Biochemist: Our target is a protein adenylyltransferase, or possibly one domain of it, with this sequence: MKTLEEIISILKKHRDEIKREFKAEIIGVFGSYARGEGKPDSDIDILVRFMEGATVFDLVGLAEYLEEKLGVRVDIVSERALRPELKDRILKEVVIV

The starting binder is an antibody Fv: VH: QVQLVQSGAEVKKPGSSVKVSCKASGYTSDDYLISWVRQAPGQGLEYLGYIDLQTGEINYNDKFKGRVTITADKSTSTAYMELSSLRSEDTAVYYCARSFISGGVLRFDVWGQGTMVTVSS VL: DVVMTQSPLSLPVTLGQPASISCRSSQSLSDKRDLRFFYWFQQRPGQSPRRLIYKVSNRASGVPDRFSGSGSGTDFTLKISRVEAEDVGVYYCMQFVQLQLTFGQGTKLEIK

A model of the two together, with the target as the first chain:
Amino acid sequence: MKTLEEIISILKKHRDEIKREFKAEIIGVFGSYARGEGKPDSDIDILVRFMEGATVFDLVGLAEYLEEKLGVRVDIVSERALRPELKDRILKEVVIV
Amino acid sequence: QVQLVQSGAEVKKPGSSVKVSCKASGYTSDDYLISWVRQAPGQGLEYLGYIDLQTGEINYNDKFKGRVTITADKSTSTAYMELSSLRSEDTAVYYCARSFISGGVLRFDVWGQGTMVTVSS
Amino acid sequence: DVVMTQSPLSLPVTLGQPASISCRSSQSLSDKRDLRFFYWFQQRPGQSPRRLIYKVSNRASGVPDRFSGSGSGTDFTLKISRVEAEDVGVYYCMQFVQLQLTFGQGTKLEIK
């Protein structure tokens, strides 16, 4: 199982390709992995910002790309899609990439 | 557990508009793509369009030539589909379907109960 | 636009026998990015559609292993190894290429 530090390192390494290929900027990791409660079967929760012109194909392509690089399922949540009732909790726990 | 609950059946006159709502309830996961599909009596499924709350993308089936407007209100977890300039051939059951991303795949695994729209003079 | 053509449109089957439904795409779906958006749906009488197969061959949660999907390029197949009474309904293929969802016409499976 990858550590949070390893996950962040991989995300940073691929930042430019992610932006170029999927019109996305990685903001950080949240959820169980950010809280130190990640398990081998836990998804990695990744907060992103999509640039103008992004489509559902960019979202799906990014998810597939990150799962390949990380070897674990990912849940991508965009900044614009954060529900107001969860926003404060997520932003307080997010580990910036 | 996620459920999609649609607004009730409507009877409309030709030339008018209908607005169908689709409210998500239960589980609050990040399943943010809502698609709209219709089914005329005895016929197959026909795509109308979708809204993707993650990217902000709205996409329409060109067949409807601007008669369809899809919107969403994140604060109430409700998506809307409005079809204007109604014709008798628009008589159908209208479904919403919500999708989320898992394994790089759109899942399309939650469907609303359907809303019957009848267009008759 | 991609056209999805199903065959047969009506499929009467004896209980316990296999069934096979074909879906042909007017455009080749050989790119792996296209194949991840190929689905089969089931619509039982009086119900909303439900997902059976995604990504060509992956069974959705709760779908019995008697259902299987396969295919590539222009030709895709849904198979039911032994038809049961609960399998009655209409089956649709669907694909999502260039941001357009396209359904096949549907195949009505009936017990004869």

Where is it modelled to sit?

Structural biologist: On a largely helical patch, where target Val56, Phe57, Leu59 and Val60 form a hydrophobic centre. Glu64 and Glu67 lie further along the helix, with Phe50, Ala54, Thr55 and the stretch from Arg73 to Arg83 bordering the site. Numbering is sequential along each chain, rather than by an antibody scheme. All the structures and binding effects we discuss are computed, not measured.

Biochemist: Is binding diminished in the light-chain R36H candidate?

Structural biologist: Yes, predicted binding is diminished. Light-chain Arg36, in CDR-L1, rests against target Glu64 and forms a salt bridge with it. Histidine is shorter and mostly uncharged, so it probably cannot keep that pairing, though the candidate has no reliable pose to check.

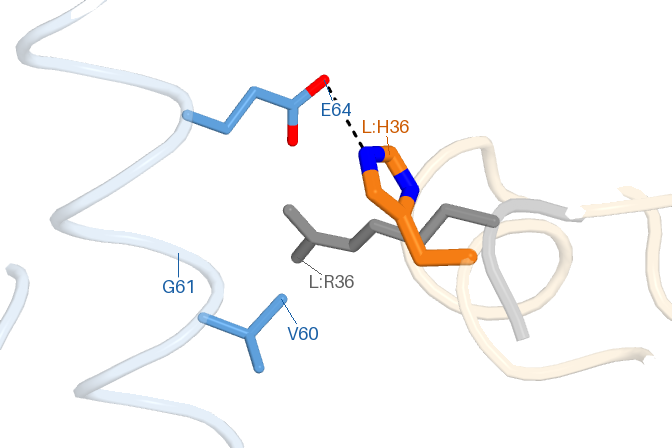
Light-chain R36H is shown with the old side chain in gray, the new one in orange, and target Val60, Gly61 and Glu64 in blue. In every panel, a dashed line is a polar contact in that particular model; only those that persist from model to model count as bonds in the text.

Biochemist: Does heavy-chain G56D+E57S with light-chain R36I favour or disfavour binding?

Structural biologist: It disfavours binding in the prediction. Heavy-chain Asp56 gains a salt bridge to target Arg80, and light-chain Arg33 gains one to target Asp58. However, heavy-chain Ser57 loses the glutamate's packing on target Thr55 and its hydrogen bond to the Val56 backbone. The Glu64 bridge also goes, as does a hydrogen bond from heavy-chain Gln54 to target Ser78. The new pairings apparently fail to compensate.

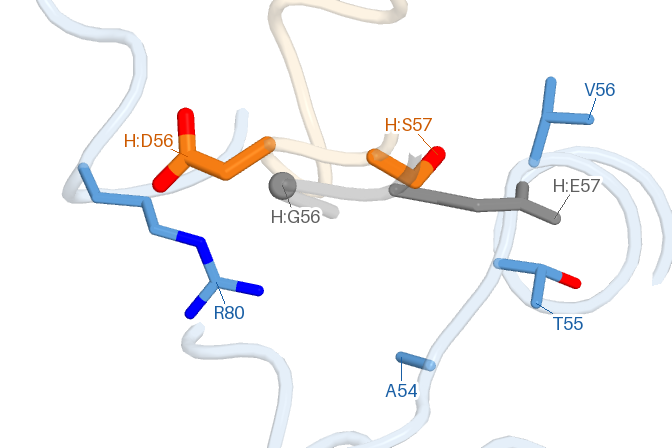
Heavy-chain G56D+E57S is shown beside target Thr55, Val56 and Arg80.

Biochemist: Is light-chain R36F+F37L harmful or helpful to the complex?

Structural biologist: Very harmful, as modelled, with no dependable pose. It removes the charge facing target Glu64 and the aromatic ring lying against target Phe57 and Val60. Either loss could matter, and this candidate cannot separate them.

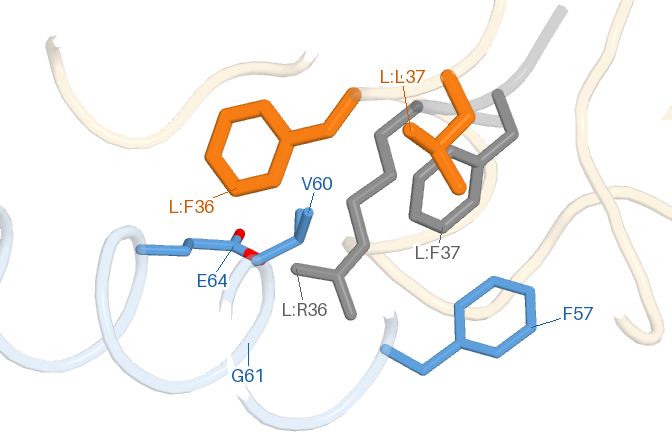
Light-chain R36F+F37L is shown with target Phe57, Val60 and Glu64.

Biochemist: Say we put in heavy-chain L106S with light-chain R36L. Gain, loss, or no real change?

Structural biologist: A predicted loss. Heavy-chain Leu106, in CDR-H3, covers target Val56 and Val60, a job for which a small polar serine seems poorly suited. The light-chain leucine also cannot form a salt bridge with Glu64. Where the new side chains settle is uncertain.

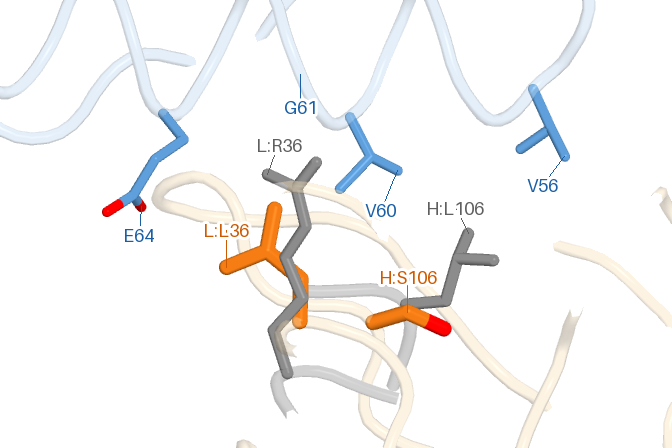
Heavy-chain L106S and light-chain R36L appear with target Val56, Val60 and Glu64.

Biochemist: Categorise heavy-chain T28W+Y32E+G104V: affinity-enhancing, affinity-reducing, or affinity-neutral.

Structural biologist: Strongly affinity-reducing, by computation. Beforehand, heavy-chain Thr28 only grazes target Arg83, Tyr32 has no consistent contact, and Gly104 skims target Val60, Ala63, Glu64 and Glu67. Valine might crowd that helix or strain the binder's loop, but with three changes and no trustworthy pose, that is conjecture.

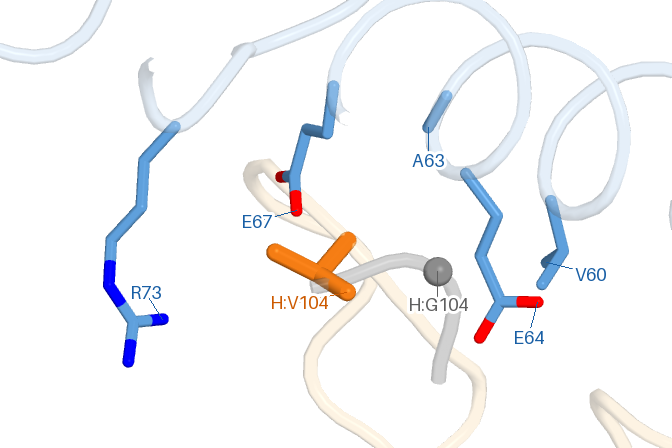
Heavy-chain G104V is shown near target Val60, Ala63, Glu64 and Glu67.

Biochemist: Might you tell me whether heavy-chain T28D+Y50F with light-chain F96D makes a weaker binder?

Structural biologist: Yes, it is expected to be far weaker, and its placement is unresolved. The two original heavy-chain residues make only glancing contact, whereas light-chain Phe96, in CDR-L3, lies against target Val56 and Phe57. Putting a carboxylate on that greasy surface is the likeliest culprit, though it is not tested alone.

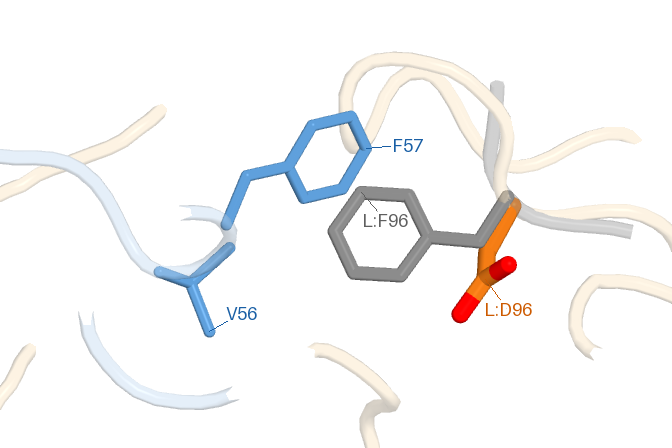
Light-chain F96D is overlaid on the earlier design's pose beside target Val56 and Phe57.

Biochemist: Is binding diminished with heavy-chain T55V?

Structural biologist: No; it is predicted to be enhanced, and this becomes the best design so far. In CDR-H2, valine keeps threonine's contacts with target Phe50, Ala54 and Thr55 and adds Val56. Heavy-chain Lys74 also gains a hydrogen bond to the target Leu82 backbone. Replacing a hydroxyl with a methyl preserves the branched shape and probably suits these mostly nonpolar surroundings better.

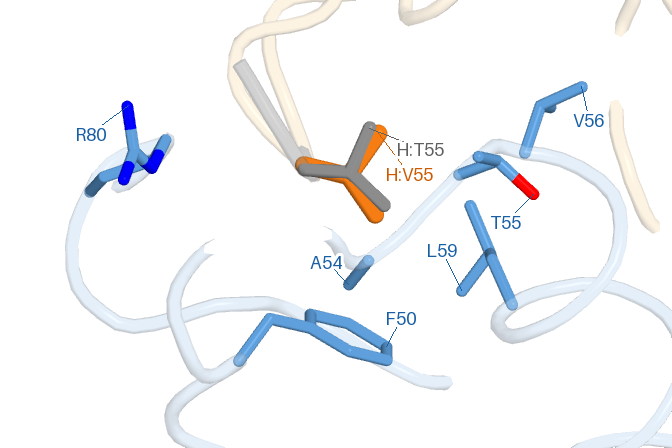
Heavy-chain T55V is shown among target Phe50, Ala54, Thr55 and Val56.

Biochemist: With that valine carried forward, comment on whether heavy-chain L33R+V55E favours or disfavours binding.

Structural biologist: It heavily disfavours predicted binding. Heavy-chain Leu33 and Val55 both touch target Val56, and both become charged. No convincing pose emerges, but stripping water from two charges against a hydrophobic patch would plausibly be costly.

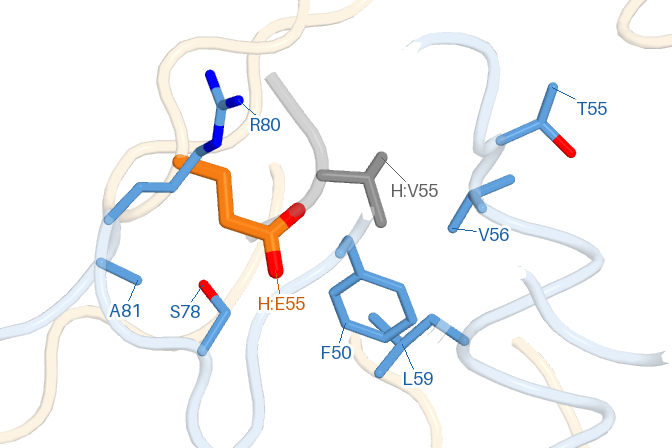
Heavy-chain V55E is overlaid on the earlier design's pose near target Phe50, Val56, Leu59 and Arg80.

Biochemist: Is heavy-chain V55I+G104R with light-chain F37Y harmful or helpful?

Structural biologist: Harmful, according to the prediction. Heavy-chain Ile55 trades target Val56 for Leu59, while light-chain Tyr37 keeps the phenylalanine's partners. Heavy-chain Arg104 forms a salt bridge with target Glu67 but approaches target Arg73, whose positive charge may offset the benefit. Heavy-chain Gln54 and Lys74 each lose a hydrogen bond too, and heavy-chain Ile101 comes off target Val60.

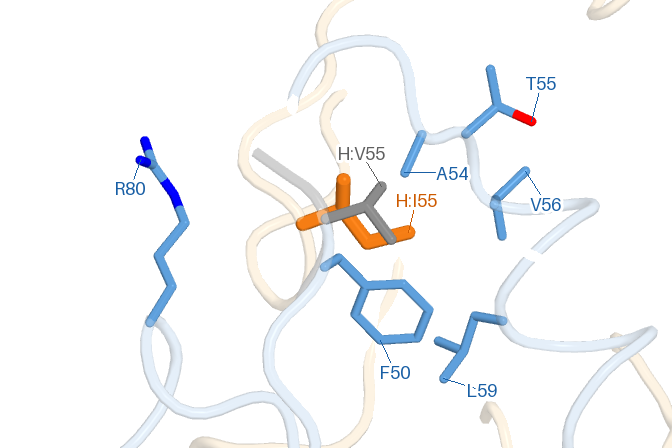
Heavy-chain V55I is shown with target Phe50, Thr55, Val56 and Leu59.

Biochemist: Suppose we introduce heavy-chain Y32F+I101T with light-chain V97A. Gain, loss, or no real change?

Structural biologist: A computed loss. Heavy-chain Ile101 sits against target Leu59 and Val60, whereas the smaller, more polar threonine only brushes Leu59. The other two positions have little contact before or after, so I suspect the lost hydrophobic packing.

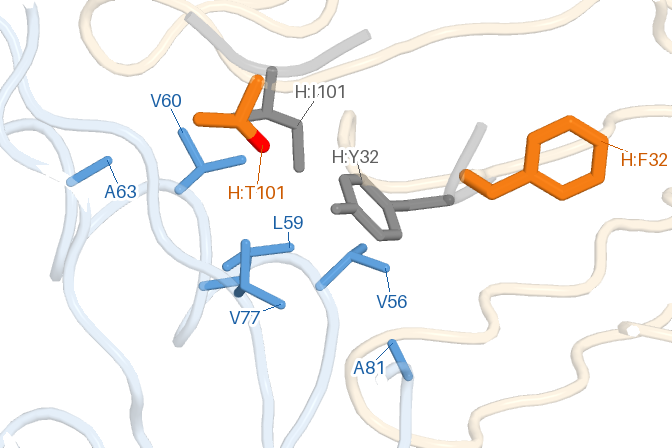
Heavy-chain Y32F+I101T is shown with target Leu59, Val60 and Val77.

Biochemist: How would you categorise light-chain L99K: enhancing, reducing or neutral?

Structural biologist: Roughly neutral for predicted affinity, so leucine stays. Both side chains lean on target Thr55 and Phe57. Lysine's hydrocarbon stem can presumably stand in for leucine while its charged tip remains in water.

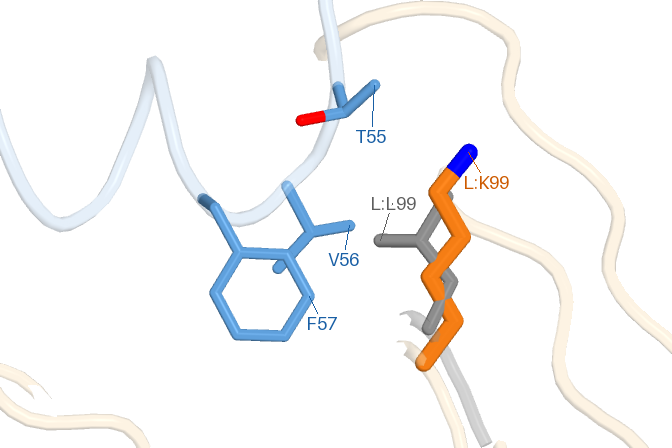
Light-chain L99K is shown beside target Thr55, Val56 and Phe57.

Biochemist: I wonder whether heavy-chain D52F+Q54L+I101F makes this a weaker binder.

Structural biologist: Yes, weaker as modelled. Heavy-chain Phe52 adds contact with target Thr55, and Phe101 with target Ala63. But leucine cannot reproduce the hydrogen bonds that Gln54's amide makes around target Ile76 and Ser78. The binder also shifts, gaining a salt bridge from light-chain Arg36 to target Glu67 while heavy-chain Lys74 loses its bonds to the target backbone. The added bulk may disturb more than it supplies.

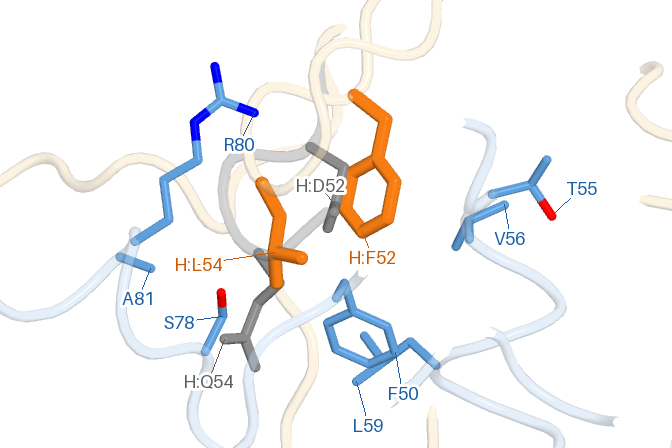
Heavy-chain D52F+Q54L is shown with target Phe50, Thr55, Val56 and Ser78.

Biochemist: Is binding diminished by heavy-chain E57F with light-chain F96R?

Structural biologist: Yes, sharply diminished in the prediction, with no reliable pose. A phenylalanine side chain cannot replace heavy-chain Glu57's hydrogen bond to the target Val56 backbone. Light-chain Arg96, meanwhile, puts a charge where a ring meets target Phe57. Both are plausible causes.

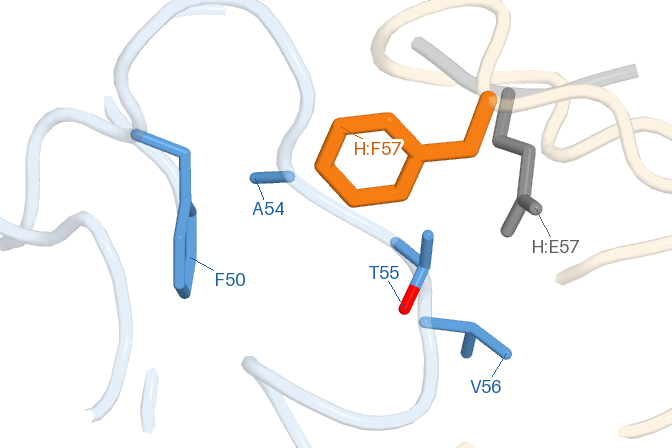
Heavy-chain E57F is shown near target Ala54, Thr55 and Val56.

Biochemist: Does heavy-chain T28W+D52A+I101M favour or disfavour binding?

Structural biologist: It favours predicted binding, and all three changes enter the best design so far. Heavy-chain Trp28 hydrogen-bonds to target Arg83 through its own backbone. Ala52 keeps contact with target Val56, and Met101 with target Leu59 and Val60, although heavy-chain Lys74 loses its bond to Leu82. Removing a charge beside Val56 may help, as may methionine's flexibility, but no single change can take the credit.

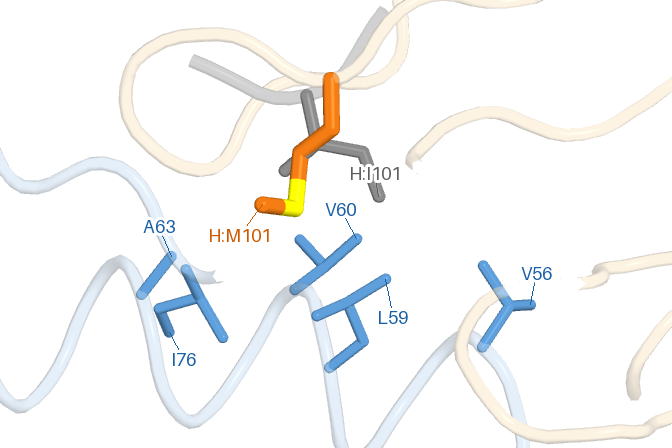
Heavy-chain I101M is shown with target Leu59, Val60 and Ala63.

Biochemist: From there, is heavy-chain W28T+S99A harmful or helpful?

Structural biologist: Helpful, by computation, and both changes are kept. The contacts explain little, since neither new residue steadily touches the target. The Arg83 bond disappears, as does heavy-chain Asp30's packing on target Ala81. Heavy-chain Asp31 no longer sits near target Asp75, but Asp30 is close to that same charge. Alanine might act indirectly on the shape of CDR-H3, and the tryptophan appears dispensable.

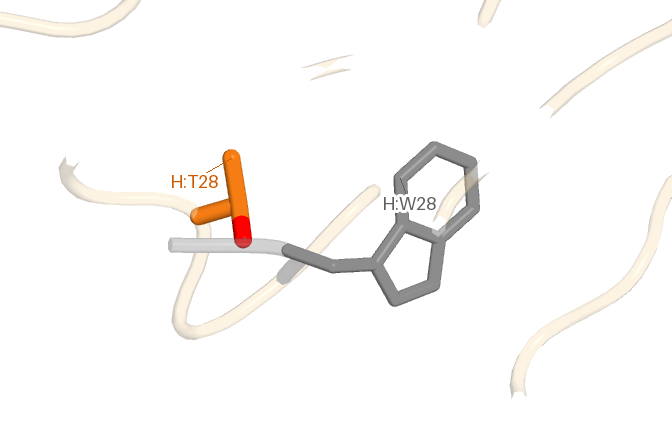
Heavy-chain W28T is shown with the old binder laid onto the new pose and no target residue near enough to draw.

Biochemist: Say we then add heavy-chain G56Q+E57S. Gain, loss, or no real change?

Structural biologist: A large predicted loss. Heavy-chain Gln56 reaches target Arg80, but Ser57 gives up the glutamate's hold on target Thr55 and the Val56 backbone. Heavy-chain Val55 gains contact with target Val56 yet loses its backbone hydrogen bond to Arg80, and heavy-chain Gln54 loses a bond to Ser78. Both candidates containing E57S also replace Gly56, so either position could be responsible.

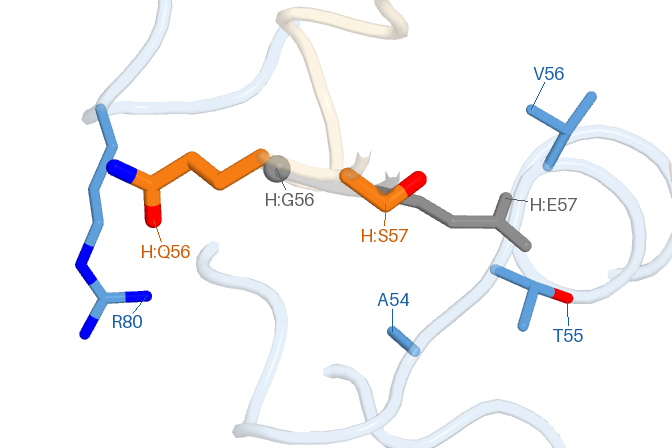
Heavy-chain G56Q+E57S is shown beside target Thr55, Val56 and Arg80.

Biochemist: Which design comes out best overall?

Structural biologist: The one carrying heavy-chain D52A+T55V+S99A+I101M and the original light chain. It is predicted to bind far better than the start, with a confidently modelled interface. Its sequence is: VH: QVQLVQSGAEVKKPGSSVKVSCKASGYTSDDYLISWVRQAPGQGLEYLGYIALQVGEINYNDKFKGRVTITADKSTSTAYMELSSLRSEDTAVYYCARAFMSGGVLRFDVWGQGTMVTVSS VL: DVVMTQSPLSLPVTLGQPASISCRSSQSLSDKRDLRFFYWFQQRPGQSPRRLIYKVSNRASGVPDRFSGSGSGTDFTLKISRVEAEDVGVYYCMQFVQLQLTFGQGTKLEIK

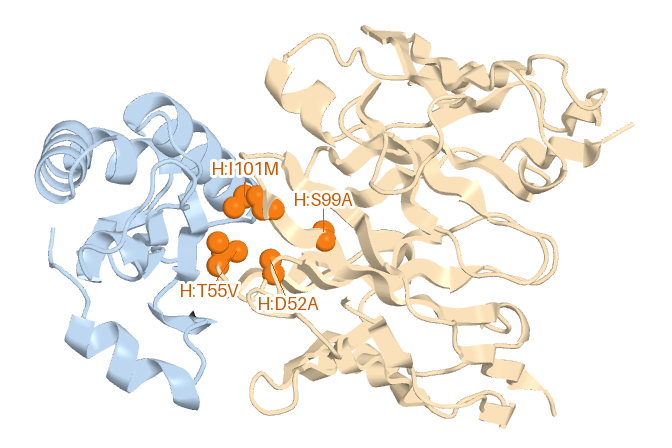
The whole final complex is shown with the target in pale blue, the binder in pale orange, and side chains that differ from the start as orange spheres.

Biochemist: So what does this target want from a binder?

Structural biologist: The predictions favour nonpolar cover over target Val56, Phe57, Leu59 and Val60, supplied by heavy-chain Leu33, Tyr50, Met101 and Leu106 and by light-chain Phe37 and Phe96. Valine at heavy-chain position 55, against target Phe50, is the only gain shown by a single change. The methionine and the alanines at heavy-chain positions 52 and 99 are supported only in combinations.

Around that centre, they favour keeping specific polar partners: heavy-chain Gln54 for target Ser78, heavy-chain Glu57 for the Val56 backbone, with Gly56 beside it, and light-chain Arg36 for Glu64. In the final model, heavy-chain Tyr32, Lys74 and Ser102 also hydrogen-bond to target Asp75, the Arg80 backbone and Arg73, respectively.

They argue against putting charges or small polar residues over the hydrophobic centre, although light-chain position 99 tolerates lysine. They also disfavour enlarging heavy-chain Gly104 or trading existing hydrogen bonds for extra bulk or new salt bridges. Those cautions rest on grouped changes, so the blame at any one position remains an inference.